The surface that this binder covers is largely helical, with a nonpolar patch of proline, valine and leucine side chains bordered by charges of both signs. Beside it lie a short loop and a proline-rich N-terminal tail that carries a tryptophan. It belongs to a TusA family sulfurtransferase from Devosiaceae, and the chain shown may be one domain of that protein.

Target sequence: MPLRWPAPAPPAPASASPTIPTPASASIGCWCLTTDPQTLDCRGLKCPLPVLKLEKRLDETASGAQFVVLATDPMARIDIPLHCRQHGHACTVSEADGVLRFAIVHA

The binder is a 94-residue miniprotein that lays a five-stranded sheet against this surface.

Starting binder sequence: GKEEILELLRVLKEKGVEGVREEFKNLEVEFYVDPDDGTRYLGIYLPYHDWVVIRLTKNGRYKGYLRFRGNFWYVRASSFDEAVDKLLEVVRNQ

Structure prediction before any mutation:
């Protein structure tokens, strides 16, 4: 009998990119750099999953990496900034339409 | 408190997830598979925002997580039992 953290999948596709399909990225030099941070979509996930997915992403990235976490569980407002403070990562929180947005810079 | 988390971890080790569900009926137990990479998480929520999570990667590695008394710990392990044992030691030292 498998145990499921969320019963259904989140409504957005996993690792959904921004919905704007074809911004011109005409200045691709030696890197495919983007002006948008990577987004870690944790909407619909209950605490502590958002902070744990963040921890996993931070463990996989280098200092200076920038990304955004989206979450809807109110406890993420406590967990994510706490984790960032304990580990020295920059974290800015905003909220719109019931969605918490955490802008993070890997220390 | 401490004694409740110790008992929870003991039951988790000895009887697994089903033992926890049977003996701790008031606790929410959740299982999540990350659709991005298939990482599995088993989570148990306790009162006052405490929790225990065991993570299993596709490569057979485990990580245990604990939130207790406003702090956050990780342990690395090569088996489920080892992850639980290491979390027990963290709690005992609190």
């Amino acid at each position: 009998m498998p145990l499921r953290w969320p019963a259904p999948a989140p409504p957005a596709p996993a690792s959904a990119s921004p919905t704007i399909p074809t911004p011109a990225s005409a200045s691709i030099g030696c890197w495919c750099l983007t002006t948008d941070p990577q987004t870690l979509d944790c909407r619909g996930l209950k605490c502590p999953l958002p902070v744990l997915k963040l921890e996993k992403r931070l463990d996989e990235t280098a200092s200076g990496a920038q990304f955004v976490v989206l979450a809807t569980d109110p406890m993420a407002r406590i967990d994510i900034p706490l984790h960032c403070r304990q580990h020295g990562h920059a974290c800015t929180v905003s909220e719109a339409d019931g969605v918490l947005r955490f802008a993070i810079v890997h220390a | 408190g401490k004694e409740e988390i110790l008992e929870l971890l003991r039951v988790l080790k000895e009887k697994g997830v089903e033992g926890v569900r049977e003996e701790f009926k008031n606790l929410e137990v959740e299982f999540y598979v990350d659709p991005d990479d298939g990482t599995r998480y088993l989570g148990i929520y306790l009162p006052y925002h405490d929790w225990v999570v065991i993570r299993l990667t596709k490569n057979g590695r485990y990580k245990g997580y604990l939130r207790f008394r406003g702090n956050f710990w990780y342990v690395r392990a090569s088996s489920f039992d080892e992850a639980v044992d290491k979390l027990l030691e963290v709690v005992r030292n609190q």

Every structure here, and every verdict on binding, comes from a computational prediction rather than a measurement. Each variant is made from the current lead, the best design up to that point, and its mutations are carried forward only if it ranks higher. Target residues are marked as such, and all others belong to the binder.

## Variant 1: p.Arg21Lys and p.Pro35Asp

Here p.Arg21Lys and p.Pro35Asp together keep predicted binding steady. Position 21 lies in the second helix and position 35 in a loop, and neither has a lasting target contact before or after. The pose shifts, with target Trp5 leaving Glu30, Tyr32 and Tyr41 for Leu42 and Ile54, but the starting design remains the current lead.

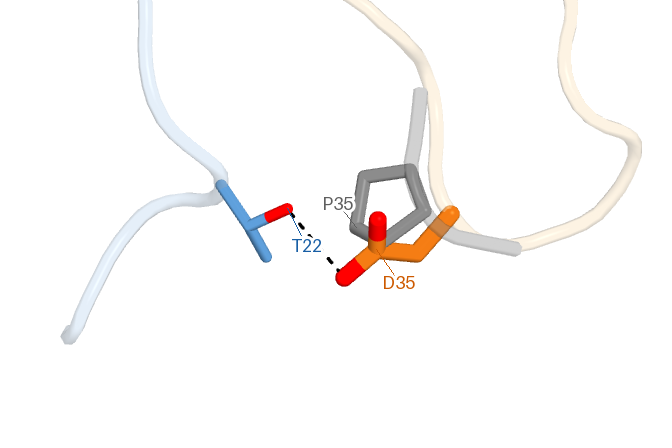
The p.Pro35Asp site and target Thr22, with the old binder laid onto the new pose, the old side chain in gray, the new one in orange and the target in blue. Dashes in these pictures mark polar contacts in a single prediction; the text goes by what most predictions agree on, which may be fewer bonds.

## Variant 2: p.Glu28Asp

Judged against the current lead, the p.Glu28Asp variant's predicted hold on the target is neither firmer nor looser. This loop side chain keeps its charge and loses a methylene group, and at neither length does it settle against the target.

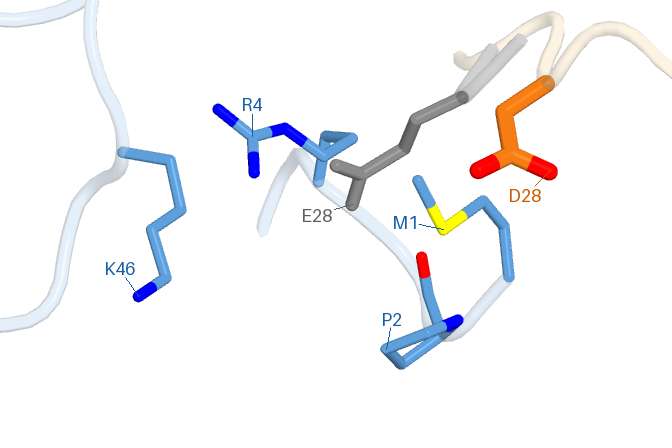
The p.Glu28Asp site with target Met1, Pro2, Arg4 and Lys46.

## Variant 3: p.Asp36His

The p.Asp36His variant, modelled in complex with the target, is seemingly no different as a binder. The loop aspartate only grazes target Lys53, so probably little is given up when histidine finds no partner. The pose moves, and target Trp5 again parts from Glu30, Tyr32 and Tyr41.

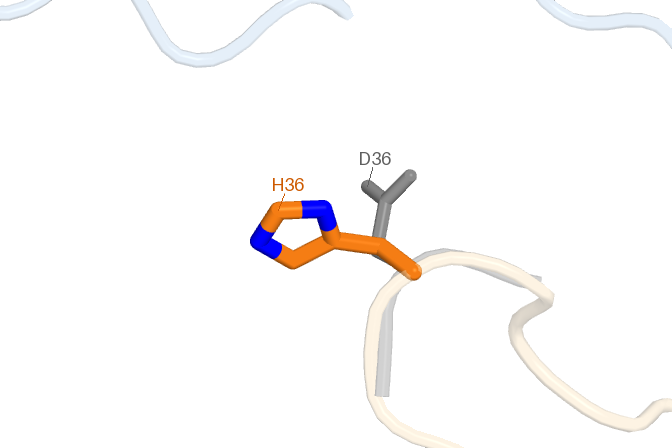
The p.Asp36His site, with the old binder laid onto the new pose and no target residue near enough to draw.

## Variant 4: p.Asp34Asn

If the binder takes on p.Asp34Asn, its engagement with the target is predicted to be impaired. Asp34, on the first strand, forms a salt bridge with target Lys53. Asparagine has nearly the same shape without the charge, which suggests that the charge matters. The variant yields no reliable pose, so its own contacts cannot be read.

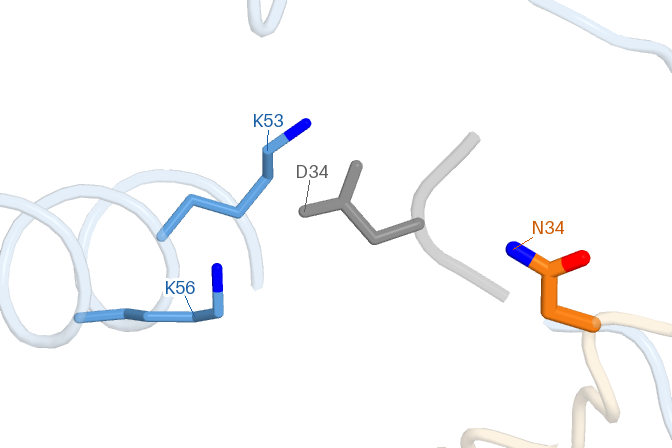
The p.Asp34Asn variant laid onto the earlier pose, with target Lys53 and Lys56.

## Variant 5: p.His49Arg

For the p.His49Arg variant, the modelled interface binds no differently. Either loop residue rests against target Met75, arginine presumably offering its hydrocarbon stem in place of the ring. Glu30 and Tyr45 lose touch with target Trp5 at no evident cost.

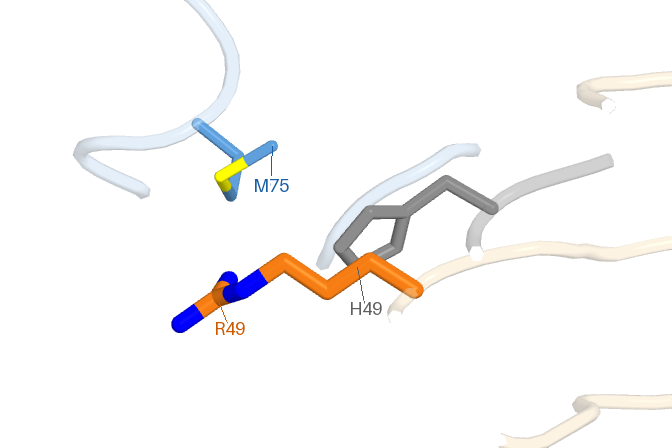
The p.His49Arg site with target Met75.

## Variant 6: p.Asp34Glu

Here p.Asp34Glu leaves computed binding about level. Glutamate keeps the salt bridge to target Lys53 and also reaches target Lys56, pairing with it and lying against it. Read beside the asparagine variant, this suggests that position 34 needs a negative charge and gains little from extra length.

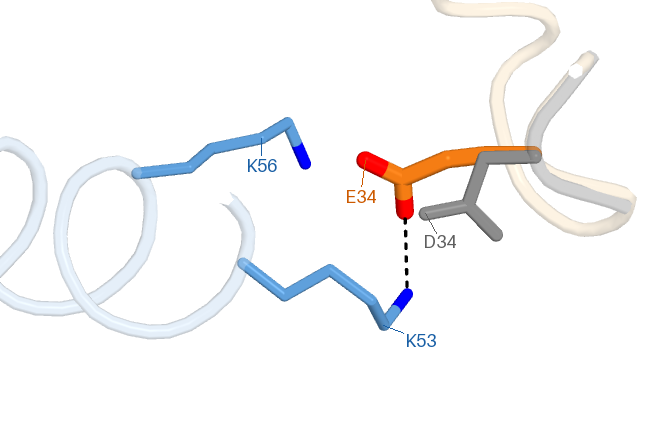
The p.Asp34Glu site with target Lys53 and Lys56, the old binder laid onto the new pose.

## Variant 7: p.Arg55Glu and p.Arg67Leu

With p.Arg55Glu and p.Arg67Leu, the predicted hold is no firmer or looser than the current lead's. Arg55 on the third strand pairs with target Glu55, and Arg67 on the fourth with target Asp79. The new glutamate has no lasting partner, and the leucine only brushes target Asp79 and Leu82. These salt bridges appear dispensable, although a new hydrogen bond from Thr39 to target Lys56 may offset their loss.

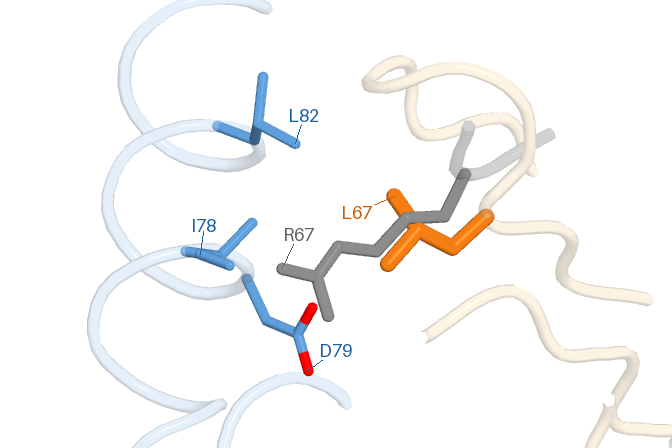
The p.Arg67Leu site with target Ile78, Asp79 and Leu82.

## Variant 8: p.Glu28Tyr

Modelled with the target, the p.Glu28Tyr variant seems to bind much as the current lead does. The aromatic ring finds no stable contact from this loop, just as glutamate and aspartate find none. Target Trp5 once more separates from Glu30, Tyr32 and Tyr41.

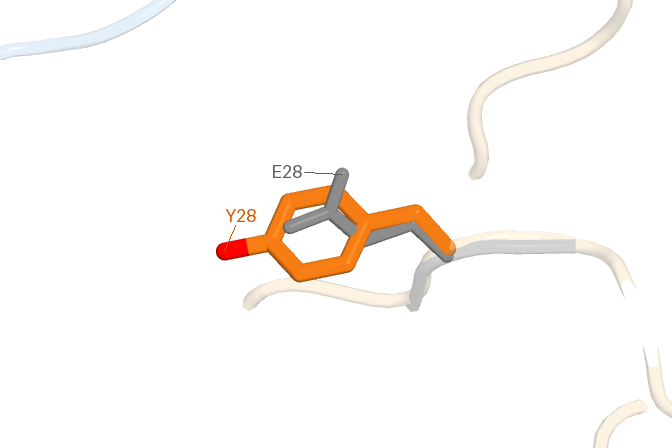
The p.Glu28Tyr site, with the old binder laid onto the new pose and no target residue within drawing range.

## Variant 9: p.Thr39Glu and p.Trp51Phe

If the binder takes on p.Thr39Glu and p.Trp51Phe, its engagement is expected to be preserved. On the second strand, glutamate turns a glancing contact with target Lys56 into a salt bridge, though Arg55 now sits near that like-charged lysine. On the third, the smaller ring keeps target Pro48 but loses target Leu52. Gain and loss may cancel, but neither mutation is tested alone.

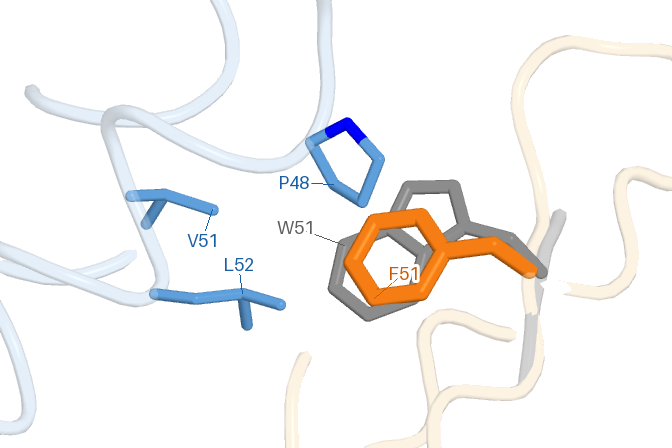
The p.Trp51Phe site with target Pro48, Val51 and Leu52, the old binder laid onto the new pose.

## Variant 10: p.Phe72Met

For the p.Phe72Met variant, the interface is predicted to bind better. Phe72, on the fifth strand, lies against target Val51, Leu52 and His83. Methionine meets target Leu82 and His83 and makes a backbone hydrogen bond with target Gln86, so a flexible chain may fit this helix better than a rigid ring.

The pose also shifts. Target Trp5 trades Glu30, Tyr32 and Tyr41 for Leu42, Phe31 meets target Pro6, and Lys13 gains a backbone hydrogen bond with target Arg4. These contacts may contribute too. This variant becomes the current lead.

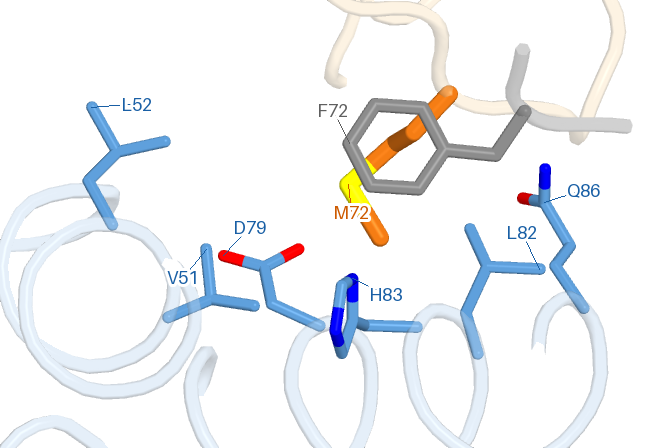
The p.Phe72Met site with target Val51, Leu52, Asp79, Leu82, His83 and Gln86.

## Variant 11: p.Tyr62Trp

Here p.Tyr62Trp raises predicted binding. In the current lead, Tyr62 on the fourth strand already touches target Trp5. Tryptophan keeps that partner and plausibly covers it better with its broader ring system. Elsewhere Asp37 pairs with target Arg57, while Asp34 and Lys63 nestle against target Lys53 and Glu55, respectively. Trp62 is carried forward with Met72.

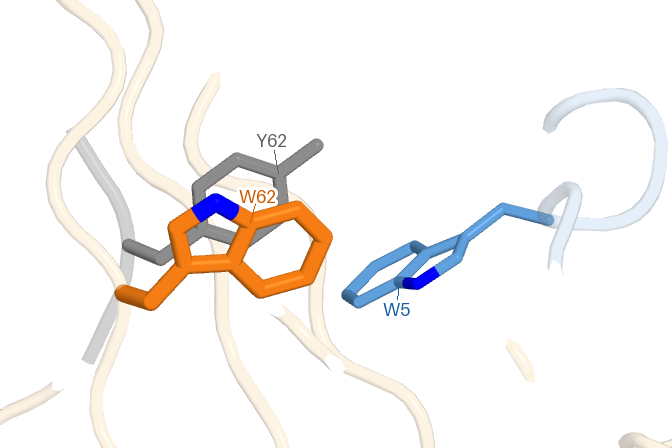
The p.Tyr62Trp site with target Trp5.

## Variant 12: p.Leu56Glu

Judged against the current lead, the p.Leu56Glu variant's computed hold is looser. Leu56, on the third strand, offers a nonpolar surface to target Trp5, and glutamate does not keep that contact. The pose shifts, separating Phe31 from target Pro6, Tyr32 from target Leu45 and Glu28 from target Lys46. A carboxylate here may unsettle the wider arrangement around the target's tail. Leucine stays.

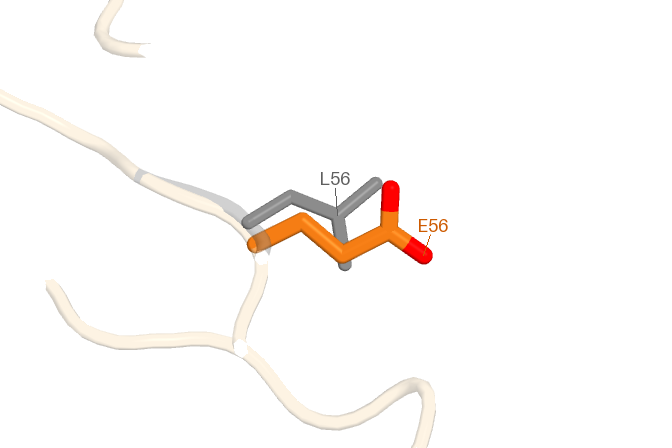
The p.Leu56Glu site, with the old binder laid onto the new pose and no target residue close enough to show.

## Variant 13: p.Arg61Asn

The p.Arg61Asn variant, modelled in the complex, is seemingly a weaker binder. Neither side chain at this fourth-strand position holds a target contact, so direct interactions do not explain the result. Salt bridges from Glu28 to target Lys46 and from Asp37 to target Arg57 disappear while Arg67 pairs with target Asp79, hinting at an indirect effect. Arg61 is retained.

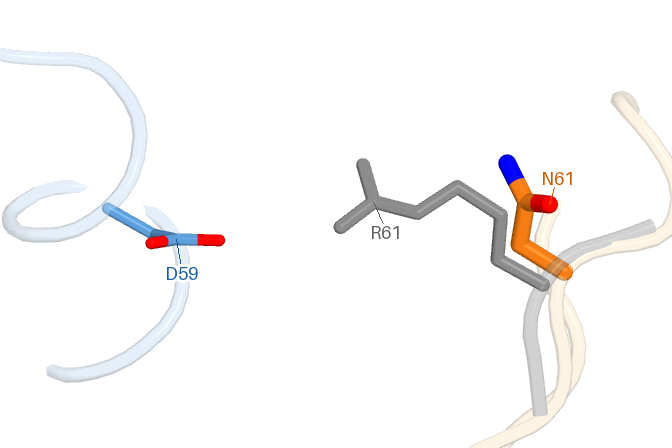
The p.Arg61Asn site with target Asp59.

## Variant 14: p.Gly43Ile

If the binder takes on p.Gly43Ile, its engagement is predicted to be enhanced. Glycine offers the target nothing from this point on the second strand, whereas isoleucine reaches target Pro48 and Leu49. It probably fills a gap over the nonpolar patch, and its branched side chain also suits a strand. Arg67 regains target Asp79 as Asp37 releases target Arg57. Ile43 joins the current lead.

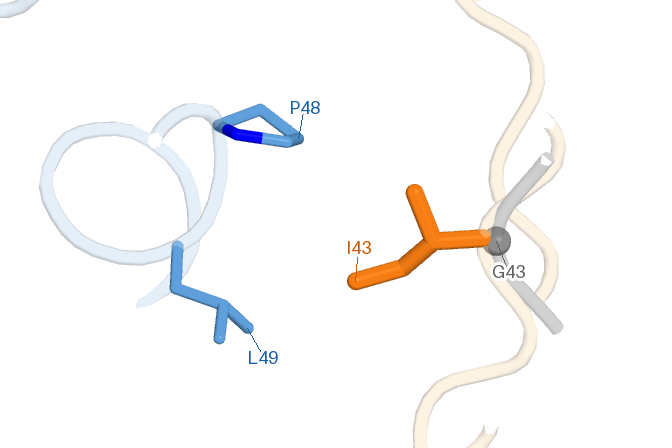
The p.Gly43Ile site with target Pro48 and Leu49.

## Variant 15: p.Leu56Lys

For the p.Leu56Lys variant, the computed interface binds no differently. Lysine gives up the contact with target Trp5 just as glutamate does, so that loss alone is unlikely to explain the glutamate result. The sign of the charge or lysine's longer hydrocarbon stem may matter, or renewed contacts from Arg55 to target Glu55 and Lys56 may compensate. The comparison is imperfect, since Ile43 is now present.

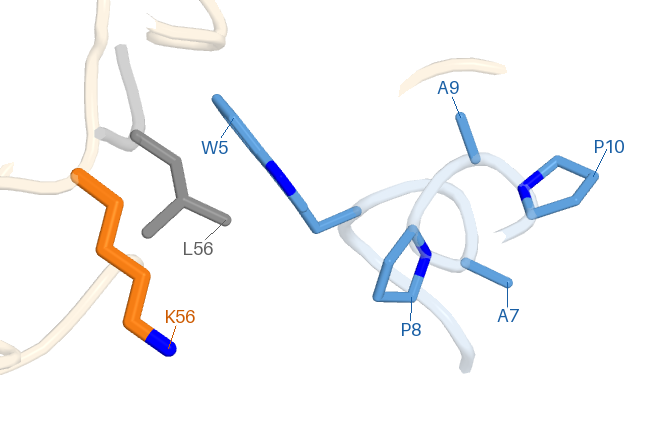
The p.Leu56Lys site with target Trp5, Ala7, Pro8, Ala9 and Pro10.

## Variant 16: p.Tyr32Leu

Here p.Tyr32Leu holds predicted binding steady. Tyrosine on the first strand spans target Leu45 and Leu49, and leucine keeps only the latter, while Trp51 and Met72 pick up target Val51. A smaller nonpolar group seems sufficient, but the current lead keeps Tyr32.

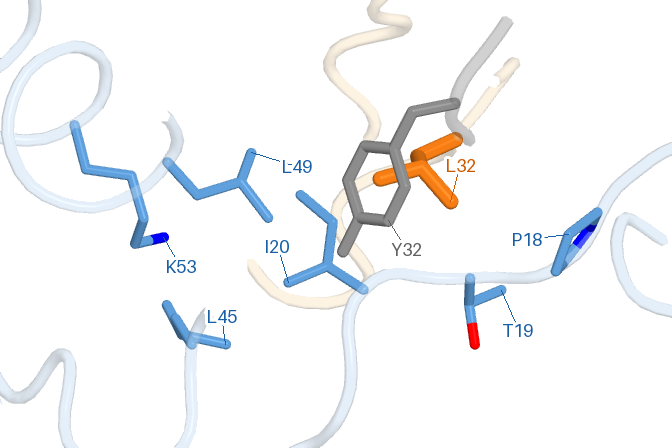
The p.Tyr32Leu site with target Pro18, Thr19, Ile20, Leu45, Leu49 and Lys53.

## Variant 17: p.Tyr65Phe and p.Tyr74Ile

With p.Tyr65Phe and p.Tyr74Ile, the predicted hold on the target is firmer than the current lead's. On the fourth strand, phenylalanine stays against target Leu52 and Glu55 but lacks tyrosine's hydrogen bond to the latter. On the fifth, isoleucine keeps target Glu55 and gives up target His83 and His87, including a hydrogen bond to the first of these histidines.

Meanwhile Met72 reaches target Val51, and Arg55 engages target Glu55 and Lys56. Smaller side chains may let their neighbours settle closer, and hydroxyl groups do not always repay the cost of leaving water. Neither mutation can be credited alone, and both are kept.

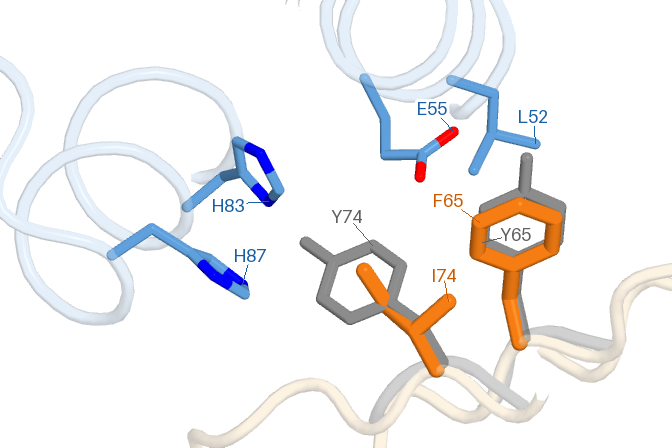
The p.Tyr65Phe and p.Tyr74Ile sites with target Leu52, Glu55, His83 and His87.

## The resulting interface

The best design overall combines p.Gly43Ile, p.Tyr62Trp, p.Tyr65Phe, p.Phe72Met and p.Tyr74Ile. It is predicted to bind far better than the starting design, and its interface is modelled with confidence.

Final binder sequence: GKEEILELLRVLKEKGVEGVREEFKNLEVEFYVDPDDGTRYLIIYLPYHDWVVIRLTKNGRWKGFLRFRGNMWIVRASSFDEAVDKLLEVVRNQ

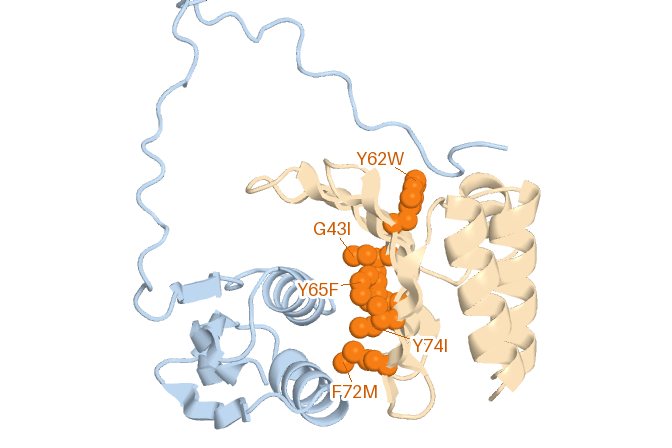
The whole final complex, with the target in pale blue, the binder in pale orange and the side chains that differ from the start as orange spheres.

The predictions favor a sheet that covers target Pro48, Leu49, Val51 and Leu52 with nonpolar side chains. Isoleucine is preferred to glycine at position 43, alongside Tyr41, Trp51 and Val53. Toward target Leu82 and His83, flexible methionine is favored over phenylalanine at 72, and Phe65 with Ile74 is favored as a pair over tyrosines. Target Trp5 calls for a large aromatic residue at 62, within a nonpolar lining that includes Phe31, Leu42, Ile54, Leu56 and Phe80.

At the charged border, the predictions favor an acidic residue at 34, facing target Lys53, whereas the salt bridges from positions 55 and 67 appear negotiable. They argue against a neutral amide at 34, glutamate at 56 and asparagine in place of Arg61, and they show little response to the loop mutations tried at 28, 35, 36 and 49. On this surface, predicted binding gains more from well-fitted nonpolar side chains than from additional salt bridges.